Side-chain changes at the interface of a minibinder with FlgN

The target was FlgN, a bacterial flagellar protein. The site was a mostly helical surface on which exposed aromatic and aliphatic side chains lay among charged and polar ones.

Target sequence: MRISVEIAPGELLDKLTILEIKAERIADPQLLRHIATERATLEQARRRHIADTREIRRLCALLKTINERLWVIEDRIRAHERAGDFGVGFIKLARAVYITNDRRFAIKRRINQLLNTDIAEAKGYVSAHQARQPVRPQPD

Starting minibinder, 68 residues: MFFFGFGLSEEESEKANRILRQLFESLVERVERGEDEEAGRLFVRIREAAEDGRPKEFFREALRALSR

A model of the two together, with the target as the first chain:
């Protein structure tokens, strides 16, 4: 049984970047099958609801880079913990967690702001122009 | 699992990150007083609760840490 919930577009794209990183880094075949299933579901929702603009692609690339950084930070924190090493290197990594998360949340907010404006305008237009084109990017 | 897994909303995740910052910066003082291993393990435990989407455990441990 599947349950449907509302999700912000920034959260959806964030989850997709995380799943992409997991698929690149995890070796367990059973986990990879679960990852692939979840990716397929979320990618369908993305294609259906989120315009594939240049600015969204740029923000997603940045979000993936930030999440890759978080992956490395978390891995290094676990290594320090296993070694019982809670010195200056550990402190720097621990600070990097929440500093990097602040950047991640800022990007998610930017995605939500961009798409809420575009989605609201597109909904008003889609009543009259169904299924033509997603809203074109405005930057540049 | 990545930090602040699927069990938390965006608002809950941002709040948890602010609490984690506050807690860690208070723990740095304990590290400077020579309590670094205990403080480090506490940070890891609290972070893991947030990562696994266990907000009741996260806030309980955060409150316990702040009361010390």

All structures and binding outcomes described here were computed, and none was measured. In the starting model, an N-terminal loop and two helices of the binder faced the site. Helix 1 ran along target I91, Y98 and F105, while helix 2 lay against target R78, E81, F86 and F90. Each candidate was made from, and compared with, the best design so far, termed the parent. Residues belong to the binder unless marked as the target's.

(1) The first candidate was N17Y+R21Y+D36V+R41Y. In helix 1, N17 had hydrogen-bonded to target N101, D102 and the Y98 backbone, and R21 had formed a salt bridge with target D102. In helix 2, R41 had rested on target F86, which D36 only grazed. The candidate was assessed as probably a worse binder and discarded. No reliable pose emerged, but the tyrosines may have disrupted the polar network around target D102.

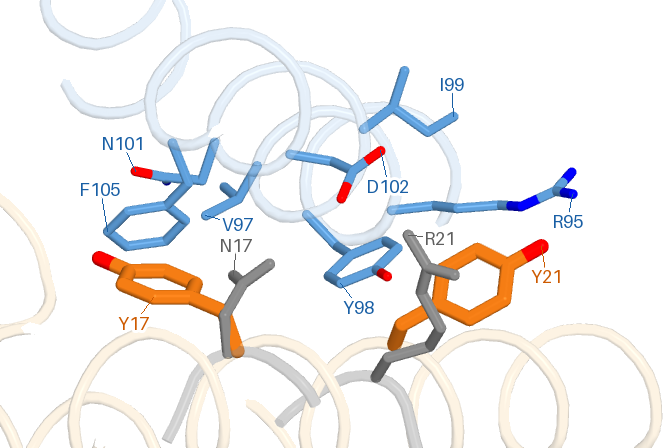
N17Y+R21Y near target Y98, N101 and D102, with old side chains in gray, new ones in orange and target residues in blue. In every panel, a dashed line is a polar contact in that particular model; the text counts only contacts that most of the models share.

(2) N17V+E37M+G40N+V44R replaced the same asparagine and three helix 2 residues: E37 and G40 beside target F86, and V44 against target E81 and F90. With these changes, affinity was expected to fall. The binding geometry was uncertain. Valine cannot reproduce the hydrogen bonds of an amide side chain, although crowding in helix 2 was equally plausible.

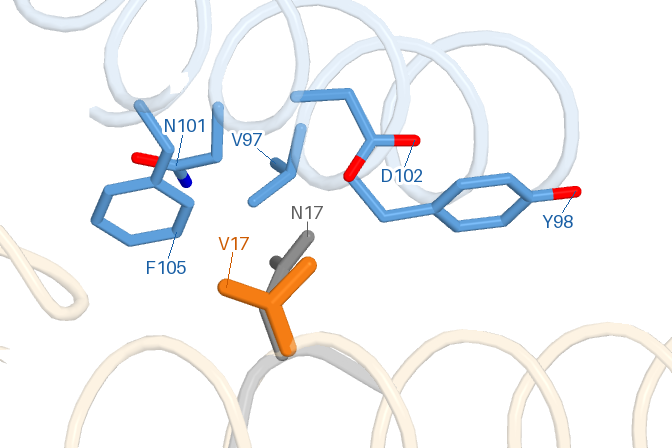
N17V beside target Y98, N101 and D102.

(3) In F2L+F43Y, the replaced loop residue had brushed target K22, and F43 in helix 2 had packed against target F90 and A94. The pair made little predicted difference to binding, and the parent was retained. Without a dependable pose, the contacts offered no explanation.

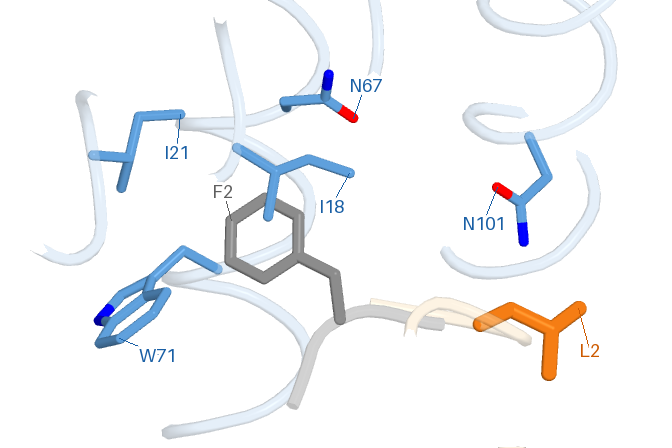
F2L, laid onto the parent's pose, near target I18, N67 and W71.

(4) S13Y enlarged a helix 1 serine that sat against target F105. Relative to the parent, it was predicted to bind worse. The tyrosine's contacts could not be established, but this isolated change suggested that a bulky ring fitted poorly where the helices approached each other.

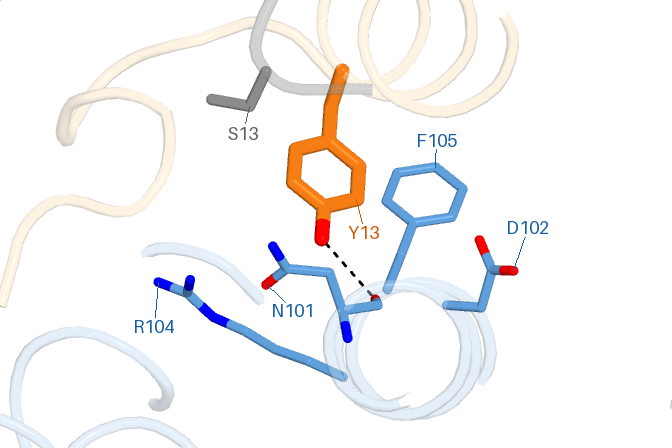
S13Y beside target N101, R104 and F105.

(5) E51S removed a helix 2 carboxylate that had paired with target R78 but also lay near the like-charged target E74. Introducing it raised predicted binding, and the candidate became the parent. S51 made no persistent contact, while F3 in the loop gained packing against target I18, N67 and W71. Relief of repulsion, perhaps aided by the loop's new contacts, apparently outweighed the lost salt bridge.

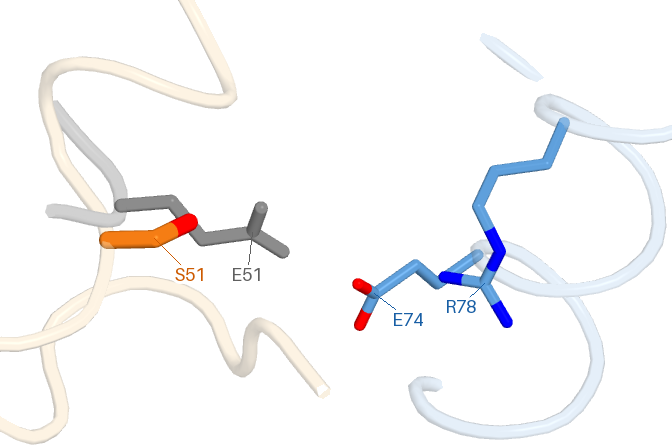
E51S with target E74 and R78.

(6) S13Y+R41Y placed tyrosines at positions that had touched target F105 and F86, respectively. The prediction marked it as a worse binder. Both contacts survived and Y41 also reached target E81, but M1 lost target W71 and F6 lost target I18 and L19. The added bulk may have shifted the binder at the loop's expense.

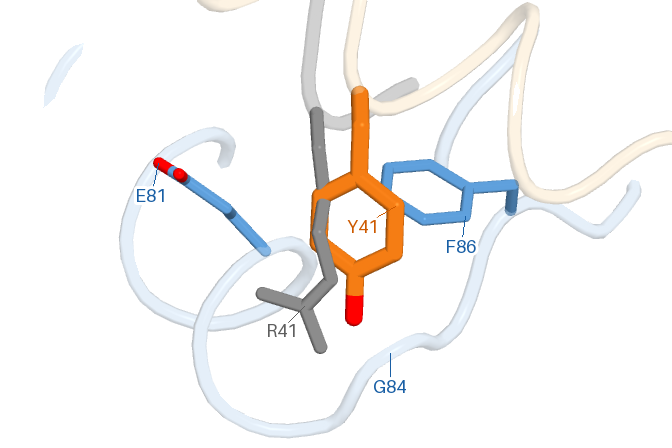
R41Y with target E81, G84 and F86.

(7) F6V+F43L exchanged two aromatic rings for smaller aliphatic groups. F6 in the loop had contacted target K15, I18 and L19, and F43 had contacted target F90 and A94. A binder carrying both was expected to lose affinity. It could not be placed reliably, so reduced hydrophobic coverage remained a tentative explanation.

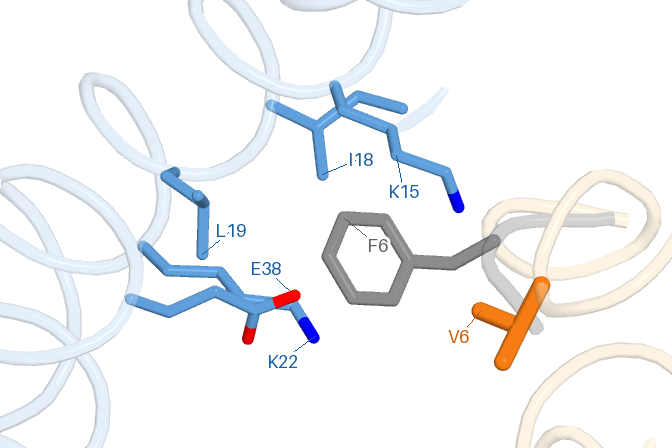
F6V, superposed on the parent's pose, near target K15, I18 and L19.

(8) N17F+R18Q altered the asparagine bonded to target Y98, N101 and D102, together with a neighbour that had no stable target partner. The pair hurt predicted binding severely, and no trustworthy pose was obtained. N17F was the likelier cause, since a phenyl ring would leave those polar groups without their partner, but it was not tested alone.

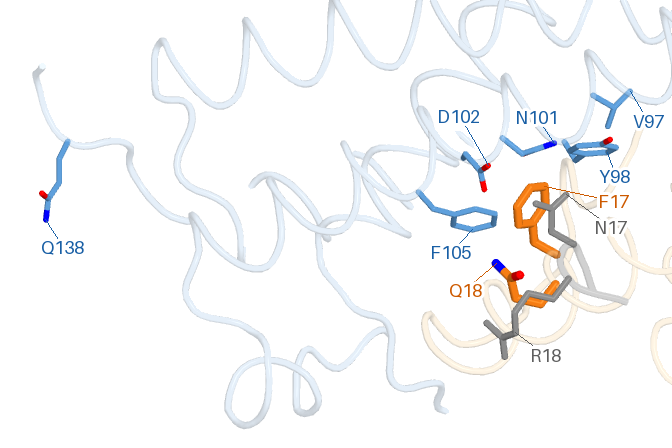
N17F+R18Q near target Y98, N101, D102 and F105.

(9) In S13F+N17L+D36W+F43M, S13 and N17 had both adjoined target F105, F43 had met target F90 and A94, and D36 had lacked a lasting contact. Compared with the parent, modelled binding was far worse, and the pose was unresolved. Leucine approximates asparagine in size but lacks its polarity, so lost hydrogen bonds may have compounded crowding at position 13.

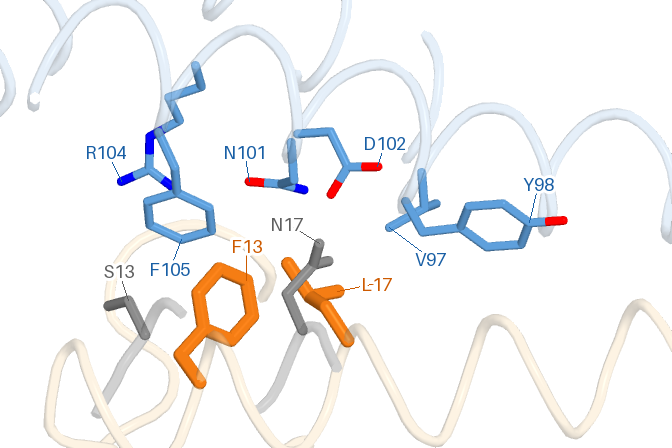
S13F+N17L near target N101, D102 and F105.

(10) M1L+N17K changed the terminal methionine, which lay on target W71 and R78, and the asparagine facing target N101 and D102. Introducing them sharply lowered predicted binding and left the geometry in doubt. Although lysine could in principle pair with target D102, it cannot both donate and accept hydrogen bonds as a compact amide does, which may have mattered here.

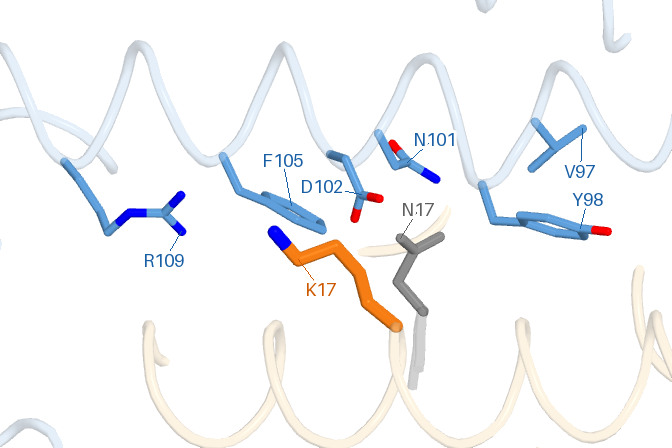
N17K, laid onto the parent's pose, near target Y98, N101 and D102.

(11) F3K+K15F+E25W+R41F spanned the loop and both helices. F3 had nestled among target I18, N67, L70, W71 and R104, E25 had bonded to target R95 and Y98, and R41 had touched target F86; binder K15 had no regular partner. The candidate was judged probably a far worse binder. No pose was credible, though a charge in the largely nonpolar surroundings of F3 was one plausible cost.

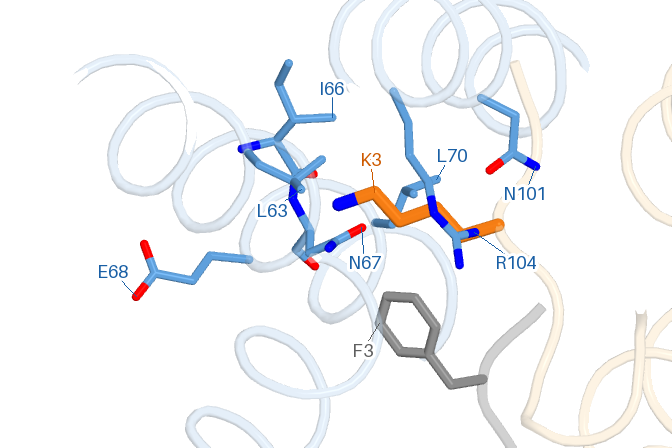
F3K, superposed on the parent's pose, near target N67, L70 and R104.

(12) F2L+F24Y changed a loop residue without steady contacts and a helix 1 ring lying across target I91, A94, R95 and Y98. With both present, affinity was expected to rise greatly, and the candidate became the parent. Y24 kept the same neighbours, L2 took over target L70 from F3, and L27 gained target F90 and I91, while R21 and E25 lost their salt bridges. Better hydrophobic seating probably contributed, but neither change could be credited alone.

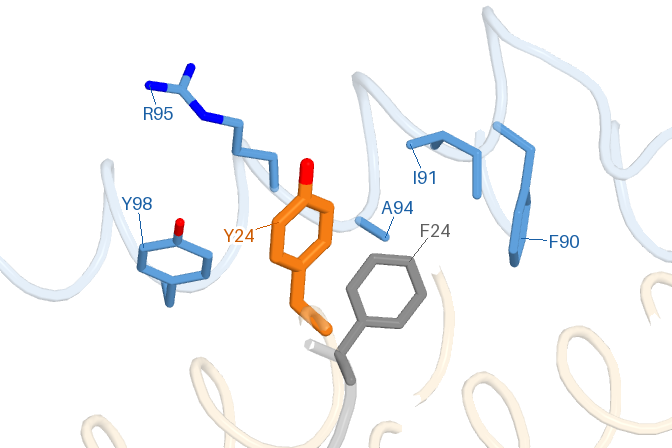
F24Y among target I91, A94, R95 and Y98.

(13) In L2N+S13A+K15R+D36A, L2 had touched target L70, S13 had touched target F105, D36 had skimmed target F86, and binder K15 had made no lasting contact. The set helped predicted binding and was carried forward. N2 hydrogen-bonded to target K22, A13 stayed against target F105, and L20 gained target Y98, although F6 left target K15. The new bond and a small, helix-favoring alanine at position 13 were both plausible contributors.

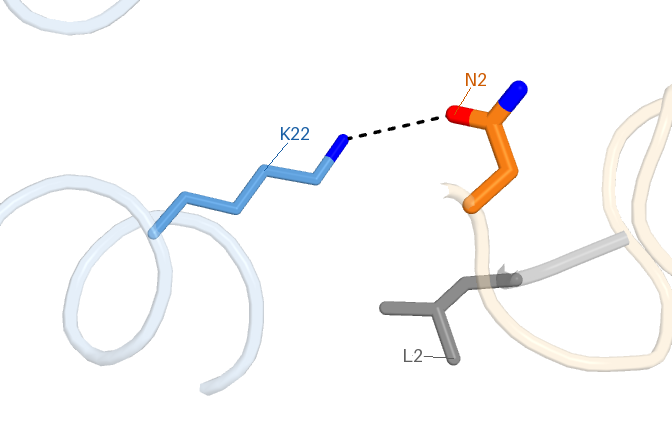
L2N beside target K22, with the old binder laid onto the new pose.

(14) E14D+L27K+E37D+F43D affected both helices. E14 had touched target F105 and paired with target R109, L27 had covered target F90 and I91, and E37 and F43 had met target F86 and A94, respectively. Against the parent, computed binding was far worse, with no well-defined pose. Charges at positions 27 and 43 were probably costly to bury, and the shorter D14 may have fallen short of target R109.

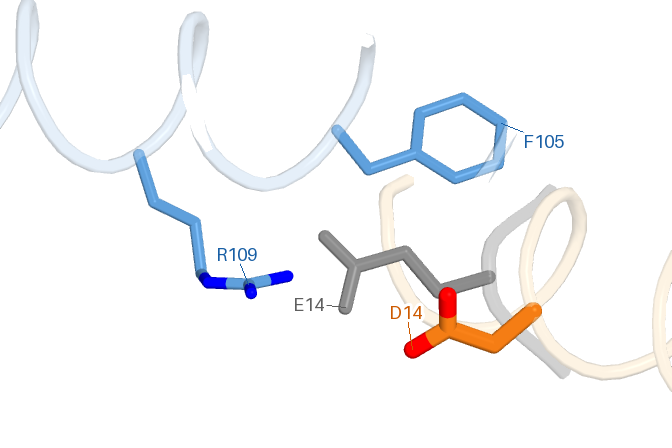
E14D, laid onto the parent's pose, with target F105 and R109.

(15) R47P replaced a helix 2 arginine that formed a salt bridge with target E74 and leaned on target V97, close to target R78. Its introduction lowered predicted binding. P47 held no stable contact, and F3 moved from target I18, N67 and W71 to target E74, I77 and V97. Loss of the ion pair and proline's tendency to distort helices were both likely causes.

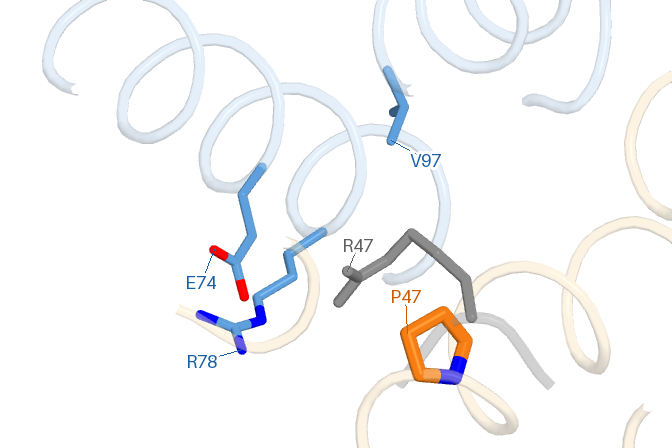
R47P with target E74, R78 and V97.

(16) M1H replaced the methionine resting on target W71 and R78. It was classed as probably neutral for binding and was not adopted. H1 only grazed target K22, which suggested that the contacts of the terminal residue contributed little.

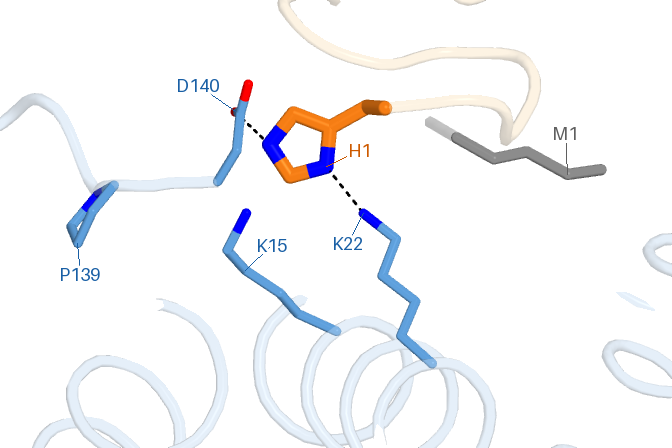
M1H near target K15 and K22, with the old binder laid onto the new pose.

(17) In F3K+L20I, the phenylalanine had packed against target I18, N67, L70 and W71, and the helix 1 leucine against target V97 and Y98. A binder bearing the pair was expected to have lower affinity. I20 preserved its contacts, whereas K3 found no steady partner and N17 lost its hydrogen bond to target N101. This pattern implicated the lysine, which presumably favored solvent over the nonpolar patch.

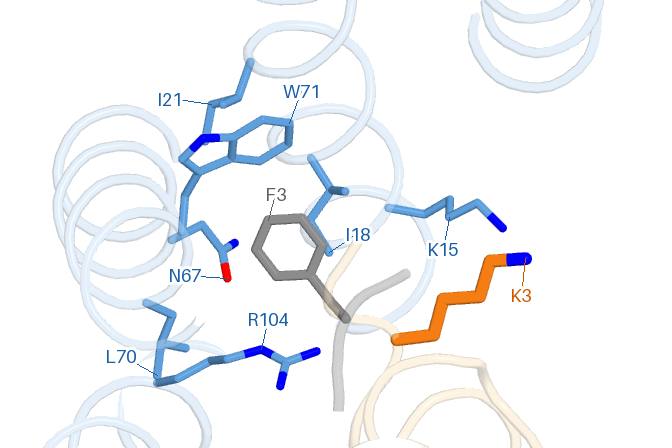
F3K near target I18, N67, L70 and W71.

(18) F3L+Y24F made the same loop residue aliphatic and removed the hydroxyl from the ring on target I91, A94, R95 and Y98. Together they greatly weakened predicted binding. L3 retained target I18 and W71 but not target N67 or L70; F24 kept its neighbours, and L20 lost target Y98. Leucine may have underfilled the patch. A benefit from the hydroxyl would also fit candidate 12, although the contacts did not reveal its basis.

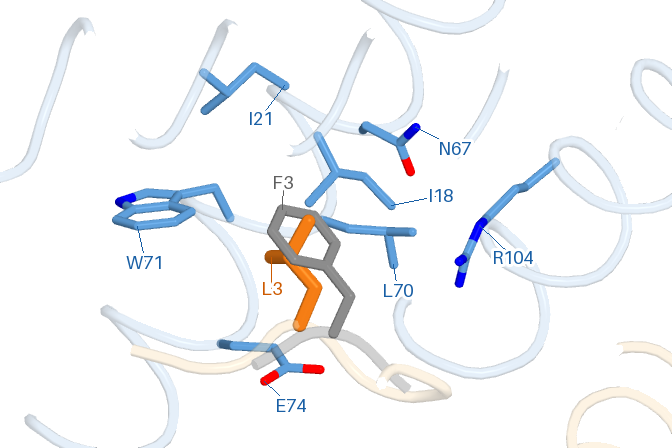
F3L near target I18, N67, L70 and W71.

The best design was candidate 13, which carried F2N+S13A+K15R+F24Y+D36A+E51S relative to the start. It was predicted to bind far better than the starting design, and its interface was modelled with confidence.

Final sequence: MNFFGFGLSEEEAERANRILRQLYESLVERVERGEAEEAGRLFVRIREAASDGRPKEFFREALRALSR

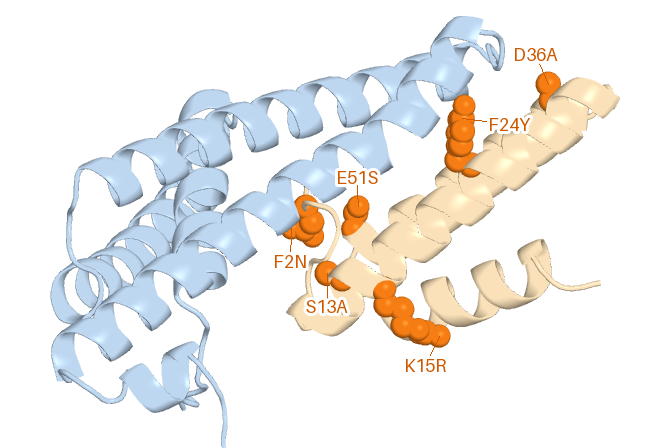
The final complex, with the target in pale blue, the binder in pale orange and side chains that differ from the start as orange spheres.

Overall, the predictions favored a helix 1 that combined hydrophobic packing with a polar centre. Asparagine at position 17 bonded to target Y98, N101 and D102, and every candidate replacing it fared worse, though always alongside other changes. Position 13 suited a small side chain against target F105, with E14 reaching target R109. L20, Y24 and L27 covered the target surface from F90 to Y98, with tyrosine apparently preferred at position 24.

On the flanks, the models favored phenylalanine at position 3 against target I18 and W71, arginine at position 47 opposite target E74, and a neutral serine over glutamate at position 51. Positions 1 and 2 appeared more permissive. The predictions argued against bulky rings at position 13, loss of the amide at 17 and proline at 47 and, on the weaker evidence of combined changes, against charges at the hydrophobic positions 3, 27 and 43.